Designing a minibinder against a GYD domain-containing protein

The target was a GYD domain-containing protein from a SAR202 cluster bacterium.

Target sequence: MPRFILELAPSNGFYKSLVDNPRDRMTELAPVMQQAGLTWEQRYYVVGENKLIDIVSGDSDAVQALLLAVMSSPGFASATCRQITTSAETVPILQRAKESSFRPPSSS

Starting binder sequence: HDDEEEEEEARRLRRALAFRIFVYYELQDDEEFRALAQEFVRVIKALDGADGDDDDDEALDFFFETLRSFAERLERFVERRDEQ

A model of the two together, with the target as the first chain:
């Protein structure tokens, strides 16, 4: 299942809301995300910046729909999304790269 | 009356509601909206559990009408905010 890193910059009021009512929002909203076919794996608050980092897995069309919903919302100033892989997921990809780069050196 | 079209529409509506709830929940300091999000998840999980034992058209119709009710409640909430 594809995995993505989302970097979100929420608009005004987001951090005040959290300070006024401290909760683990990922725990509250992960079940909502699951209804869209997305597994919300982690959220990080970047200390000293207006930036959230979310690790989400699911089909790329579902993640793109989420990104567009976020980008079209007045509540977010910016959003980016990139596909990522874990170390373990990358091993078979590295093996394919190794096989593709092994051309017989008939002229060496 | 195409059941496959209704099922696909219900899936699209569920996704759209989930994303709209996610977006507005992240931005709202509003207990009413938080309660709506929690109710959405609770009701959908209950319907999915019942649907596992019951596949008739009445269950699908109830599921679809439930989703439409949430969509209407969310729309009214958003409209009130836009009037401010």
């Amino acid at each position: 299942m594809p995995r993505f890193i989302l970097e979100l910059a929420p608009s005004n009021g987001f951090y005040k809301s959290l300070v006024d009512n401290p909760r683990d929002r990922m725990t509250e909203l992960a079940p909502v995300m699951q209804q869209a076919g997305l597994t919300w794996e982690q959220r990080y608050y970047v200390v000293g910046e207006n930036k959230l980092i979310d690790i989400v897995s699911g089909d790329s069309d579902a993640v793109q729909a989420l990104l567009l919903a976020v980008m079209s919302s007045p509540g977010f100033a910016s959003a980016t999304c990139r596909q990522i892989t874990t170390s373990a997921e990358t091993v078979p990809i590295l093996q394919r790269a190794k096989e593709s780069s092994f051309r017989p050196p008939s002229s060496s | 009356h195409d059941d496959e079209e209704e099922e696909e529409e219900a899936r699209r509506l569920r996704r759209a509601l989930a994303f709209r709830i996610f977006v507005y929940y992240e931005l709202q300091d509003d207990e009413e909206f938080r309660a709506l999000a929690q109710e959405f998840v609770r009701v959908i999980k209950a319907l999915d559990g019942a649907d596992g034992d019951d596949d008739d058209d009445e269950a699908l119709d109830f599921f679809f009408e439930t989703l439409r009710s949430f969509a209407e409640r969310l729309e009214r909430f958003v409209e009130r905010r836009d009037e401010q």

All structures and outcomes described here were computed, and none was tested by experiment.

The first variant carried Arg15Lys in the binder's first helix, where the arginine lay against target Ala36 and Ala62. The mutation was predicted to weaken binding and was set aside. No reliable pose emerged. Lysine preserves the charge, so arginine's longer reach or flat guanidinium group may have mattered.

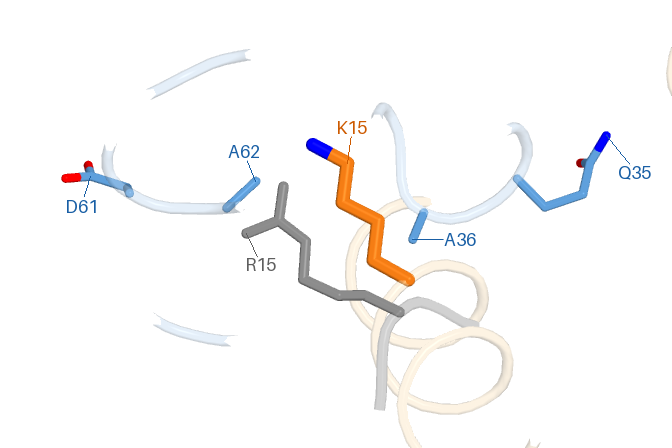
Arg15Lys near target Ala36 and Ala62, with the old side chain gray, the new one orange and target residues blue. Each close-up shows one of several predicted models, with close polar atoms joined by dashes; the text counts only contacts that most of the models share.

Phe40Thr replaced a ring in the second helix that rested on target Val32 and Gln35. This variant was expected to be a much weaker binder and was dropped. Its placement was uncertain; small, polar threonine probably covered too little surface, and it also suits a helix poorly.

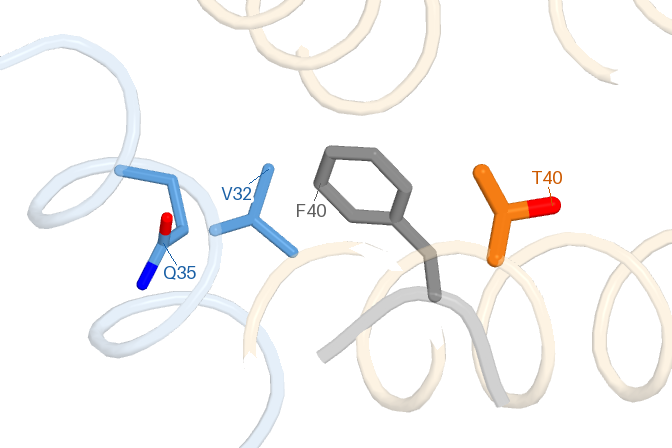
Phe40Thr beside target Val32 and Gln35.

Phe19Ile altered a first-helix residue touching target Ala36, Leu38, Ala65 and Leu66. Binding was predicted to strengthen, and the variant became the working design, the basis for further mutation and comparison. Isoleucine retained only Ala65 and Leu66, while binder Ala18 gained target Gln35 and Ala36, and binder Phe40 lost target Val32. A more compact hydrophobic group may have let the helix settle closer.

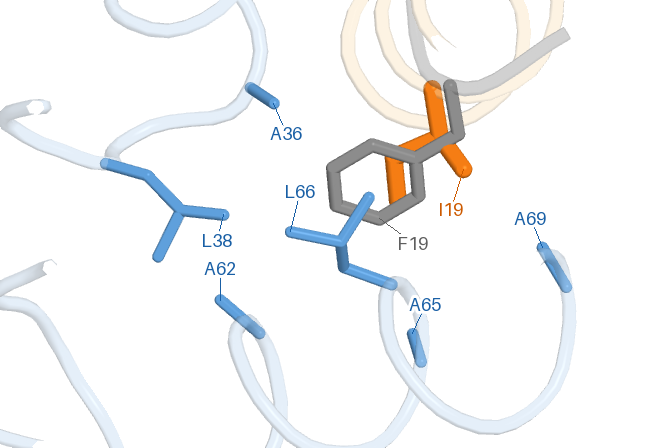
Phe19Ile among target Ala36, Leu38, Ala65 and Leu66.

Lys45Glu reversed a charge in the second helix, at a position that only grazed target Gln35. It was predicted to strengthen binding and was retained. Glutamate made equally marginal contact, leaving the gain unexplained.

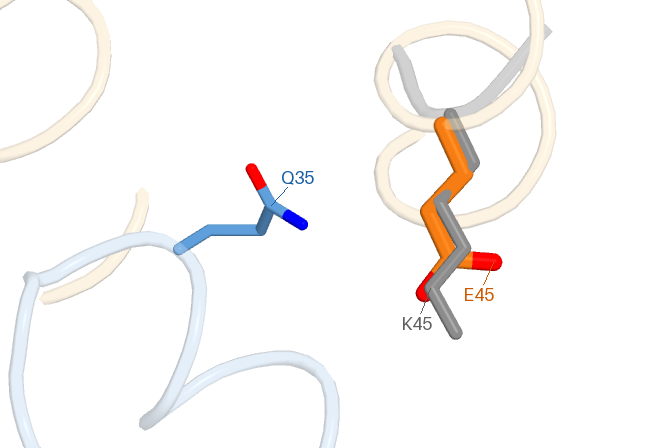
Lys45Glu near target Gln35.

Arg34Ala removed a second-helix side chain lying against the similarly charged target Arg23. Predicted binding was essentially unchanged, and the arginine stayed. Alanine made no lasting contact, so lost packing may have offset any relief from repulsion.

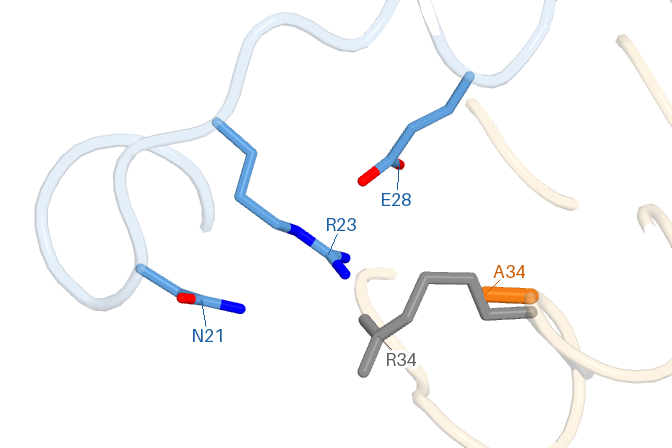
Arg34Ala near target Asn21, Arg23 and Glu28.

Next came Arg14Ile/Asp29Gly/Val41Ala/Glu58Gly. Arg14 touched target Gln35, and Val41 met target Pro31 and Val32. Asp29, in a loop, hydrogen-bonded to target Asn21 and paired with target Arg23, while Glu58 had no regular contact. The combination was predicted to weaken binding greatly and was discarded. No dependable pose was found. Glycine at 58 may have destabilized the third helix, but no mutation could be singled out.

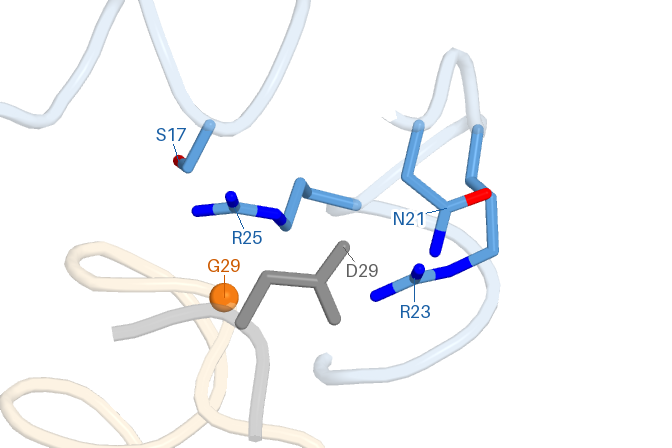
Asp29Gly, superimposed on the earlier pose, near target Asn21 and Arg23.

In Ile21Arg/Arg34Ser/Phe40Leu/Val41Glu, the original residues touched target Val32, Arg23, Gln35 and the Pro31–Val32 pair, respectively. A much weaker binder was expected, and the variant was abandoned. It could not be placed with confidence, plausibly because two charges now faced the nonpolar surface around target Val32.

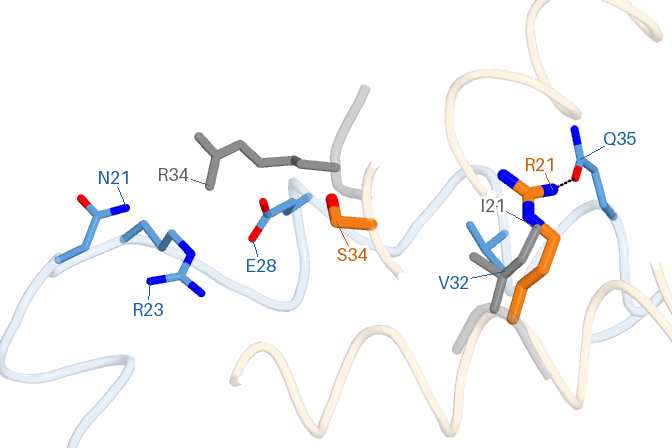
Ile21Arg and Arg34Ser with target Arg23, Glu28 and Val32.

Leu27Thr/Glu31Asp/Ile44Met/Glu75Asp changed a leucine resting on target Gly75 and Phe76, an isoleucine on target Gln35, and two glutamates without stable contacts. Together they were predicted to strengthen binding, and all entered the working design. Thr27 and Met44 kept their predecessors' partners, and Asp31 formed a salt bridge with target Arg23. That pairing may have helped, although binder Arg14 lost its packing on target Gln35 and binder Asp29 its hydrogen bond to target Asn21.

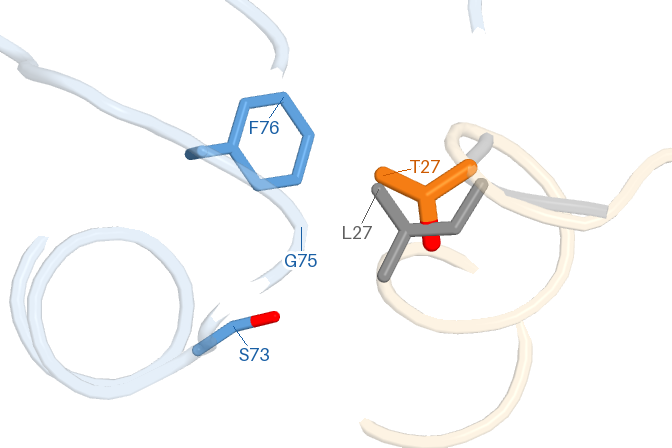
Leu27Thr beside target Ser73, Gly75 and Phe76.

Gln28Tyr/Asp29Gly lay where the first helix ended; Gln28 had no consistent partner, and Asp29 touched target Ser17. The pair was expected to give a stronger binder and was adopted. Both new residues merely brushed target Ser17, with glycine also near target Arg25. Binder Thr27 lost target Phe76, and binder Arg34 a salt bridge to target Glu28. These contacts did not explain the gain, though glycine may have eased the turn.

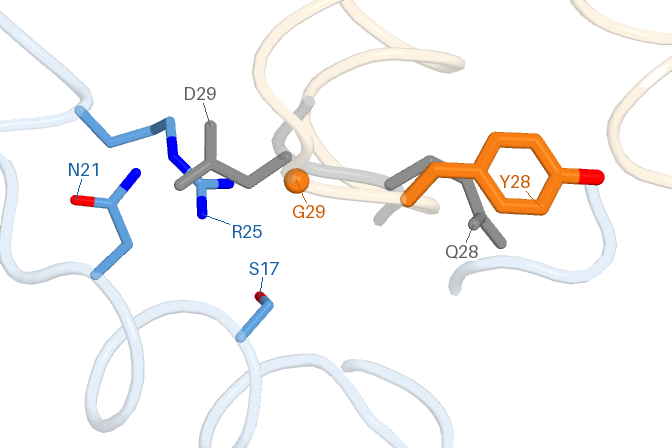
Gln28Tyr and Asp29Gly near target Ser17, Asn21 and Arg25.

Glu26Ala/Val41Ile replaced a first-helix glutamate that formed salt bridges with target Arg25 and Arg43 and lay against target Leu29 and Phe76, along with the valine on target Pro31 and Val32. Predicted binding weakened sharply, and neither mutation was kept. Ile41 preserved the valine's contacts, but Ala26 had only target Phe76 and a backbone hydrogen bond to target Arg25. The lost salt bridges were the likeliest cause, even though binder Arg34 regained its own with target Glu28.

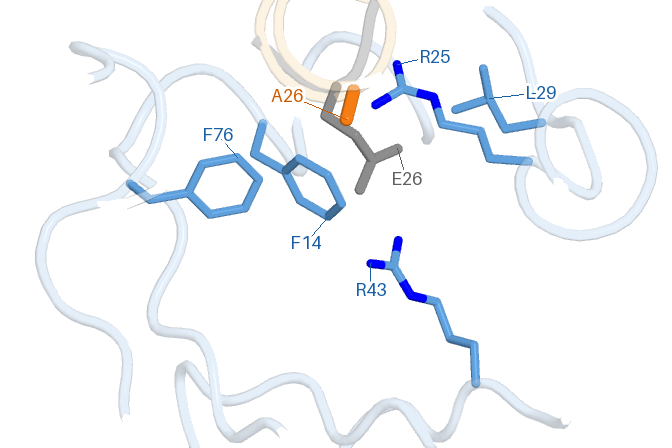
Glu26Ala among target Arg25, Leu29, Arg43 and Phe76.

Arg15Gly/Ala18Tyr/Ile19Lys/Glu26Lys ran along the first helix. The first three positions shared target Ala36, with Ala18 also on target Val32 and Gln35 and Ile19 on target Ala65 and Leu66; Glu26 bridged the two target arginines. The set was predicted to weaken binding severely and was rejected. No credible pose remained. Crowding at 18, charge against a nonpolar patch at 19 and repulsion at 26 could each have contributed.

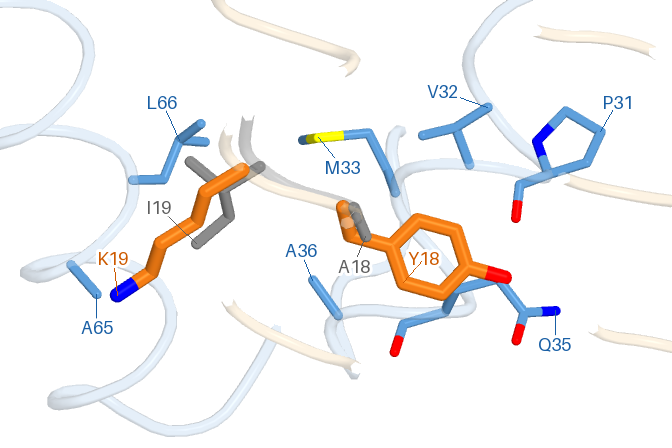
Ala18Tyr and Ile19Lys, overlaid on the earlier pose, near target Val32, Ala36 and Leu66.

Phe62Glu affected a third-helix residue with no persistent target contact. Binding was predicted to stay about the same, and the mutation was not adopted. Glutamate likewise remained clear of the interface.

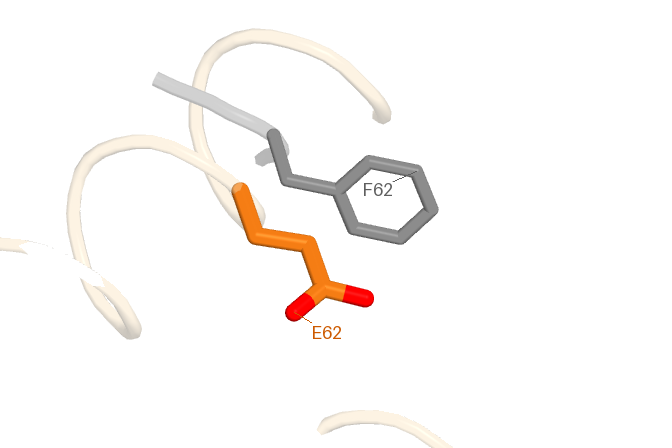
Phe62Glu, with no target residue close enough to draw.

Leu60Ile exchanged another third-helix residue that did not engage the target. Expected binding hardly moved, and leucine was retained. Isoleucine found no partner either, although the salt bridge between binder Asp31 and target Arg23 reappeared.

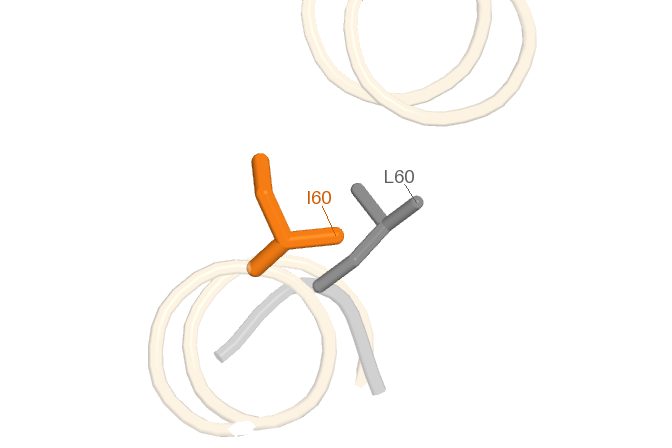
Leu60Ile, with no target residue in drawing range.

Arg14Lys/Ile19Val/Glu26Lys/Ala37Tyr involved Arg14, now hydrogen-bonded to target Gln35, Ile19 on its nonpolar patch, the salt-bridging Glu26, and Ala37, which skimmed target Leu29 and Val32. The variant was expected to be a far weaker binder and was dropped. Its pose was unresolved. Lysine at 26 would face two positive charges, and tyrosine may not have fitted at 37.

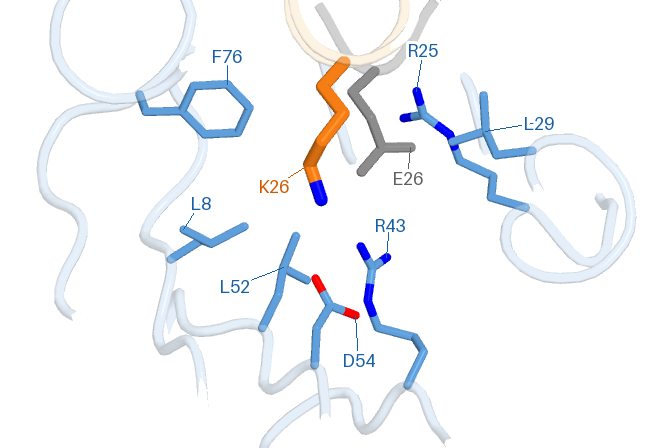
Glu26Lys near target Arg25, Arg43 and Phe76.

Arg15Leu/Ile19Leu/Glu26Pro/Phe40Leu changed two residues touching target Ala36, the glutamate between the target arginines, and the ring on target Gln35. A large loss of binding was predicted, so the working design stood. Leu15 and Leu19 still made nonpolar contacts, but Leu40 lost touch with the target, and Pro26 met target Phe14 and Phe76 without salt bridges. Binder Ala18 and Phe22 also changed contacts, suggesting a shifted helix whose new packing could not replace the charge pairs.

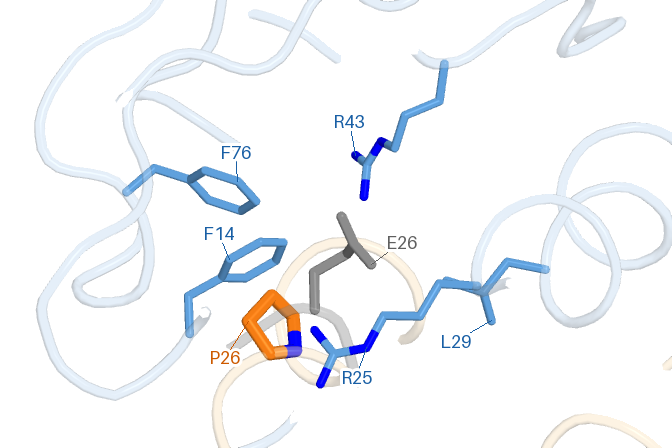
Glu26Pro among target Phe14, Arg25, Arg43 and Phe76.

In Ala10Leu/Arg14Ile/Phe33Leu/Val41Ala, Ala10 and Phe33 had no settled target contacts, Arg14 hydrogen-bonded to target Gln35, and Val41 covered target Pro31 and Val32. The four were predicted to strengthen binding and were carried forward. Neither leucine engaged the target, Ile14 scarcely reached Gln35, and Ala41 kept only Pro31, while binder Phe40 recovered target Val32. The smaller residue at 41 may have made room for the ring. Three mutations from the discarded Arg14Ile/Asp29Gly/Val41Ala/Glu58Gly had now been accepted, casting suspicion on Glu58Gly, though the backgrounds differed.

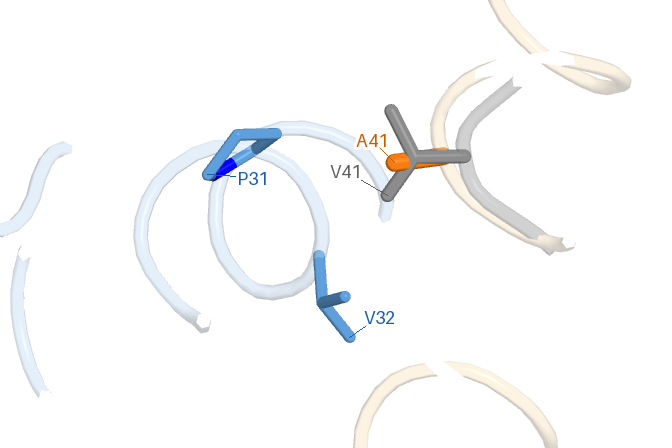
Val41Ala beside target Pro31 and Val32.

Ala18Phe/Val23Lys/Glu26Asp/Ala37Arg altered the two alanines near target Val32, a valine on target Ala69, and the salt-bridging glutamate. This was expected to be a much weaker binder and was not pursued. No trustworthy pose resulted. Aspartate kept the charge but may have lacked reach, while the other three added bulk or charge against largely nonpolar surface.

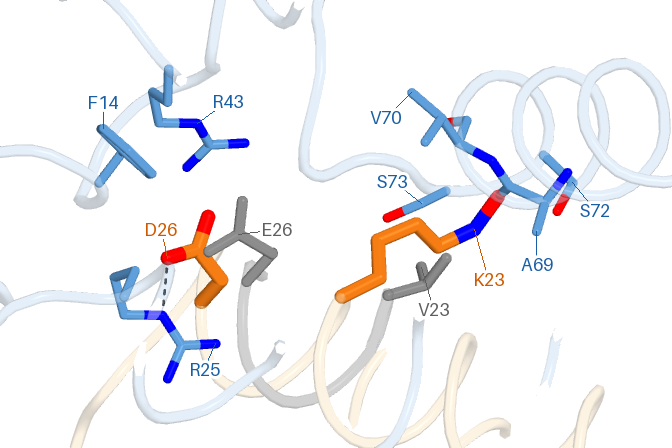
Val23Lys and Glu26Asp near target Arg25, Arg43 and Ala69.

Ile19Arg/Ile21Glu/Tyr28Gln/Asp31Asn replaced Ile19 on target Ala65 and Leu66, Ile21 on target Val32, Tyr28 at the edge of target Ser17, and Asp31, then hydrogen-bonded to target Asn21. Binding was predicted to weaken greatly, and the set was discarded. The binder had no well-defined position, perhaps because two hydrophobic contacts had been turned into charges.

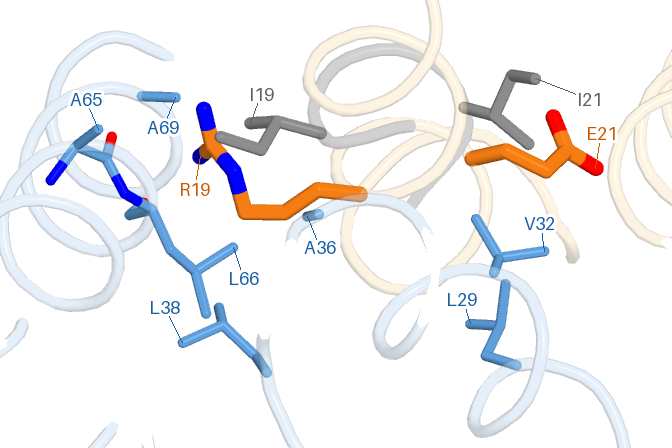
Ile19Arg and Ile21Glu, laid onto the earlier pose, near target Val32, Ala65 and Leu66.

Glu83Arg reversed a charge near the binder's C-terminus, where the glutamate had no steady partner on the target. Predicted binding was about the same, and glutamate was kept. Arginine also made no lasting contact.

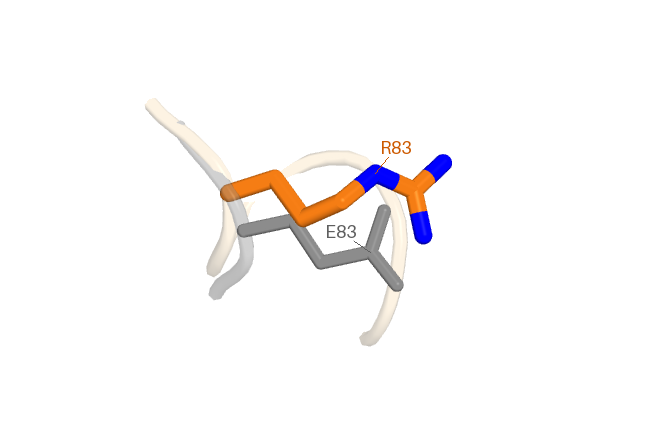
Glu83Arg, with no target residue near enough to show.

The best design was therefore the one that combined Phe19Ile, Lys45Glu, Leu27Thr/Glu31Asp/Ile44Met/Glu75Asp, Gln28Tyr/Asp29Gly and Ala10Leu/Arg14Ile/Phe33Leu/Val41Ala. It had a confidently modelled interface and was expected to be a far stronger binder than the starting design.

Final binder sequence: HDDEEEEEELRRLIRALAIRIFVYYETYGDDELRALAQEFARVMEALDGADGDDDDDEALDFFFETLRSFAERLDRFVERRDEQ

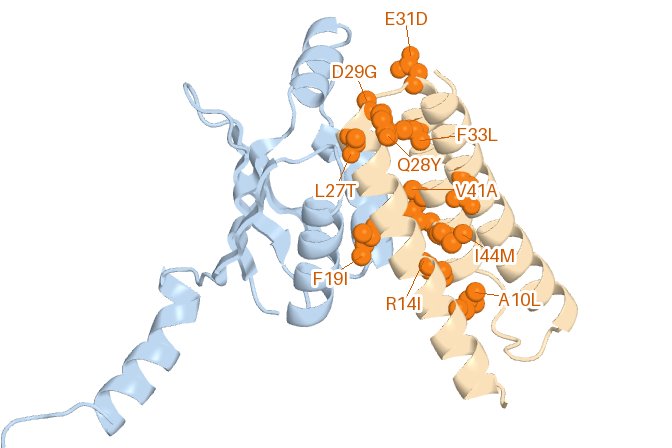
The final complex, with the target pale blue, the binder pale orange and side chains that differ from the start as orange spheres.

The predictions favored a closely fitting, nonpolar face on the binder's first helix: small Ala18 against target Val32, Gln35 and Ala36, isoleucine over phenylalanine at 19 against target Ala65 and Leu66, Ile21 on target Val32, and Val23 on target Ala69. Two binder aromatics, never mutated, also carried the interface. Phe22 lay among target Leu29, Met33, Trp40 and Leu66, and Tyr25 hydrogen-bonded to target Arg25 and Glu28.

They also favored glutamate at binder position 26, paired with target Arg25 and Arg43; every variant lacking it was predicted to bind far more weakly, although each carried other mutations. Arginine was preferred to lysine at 15, and the second helix did best with Phe40 over target Val32 and Gln35, supported by Ala41 and Met44. The changes to avoid, mostly inferred from combinations, were new charges at binder positions 19, 21, 23 and 41, bulk at 18 and 37, a smaller residue at 40, and loss of the glutamate at 26.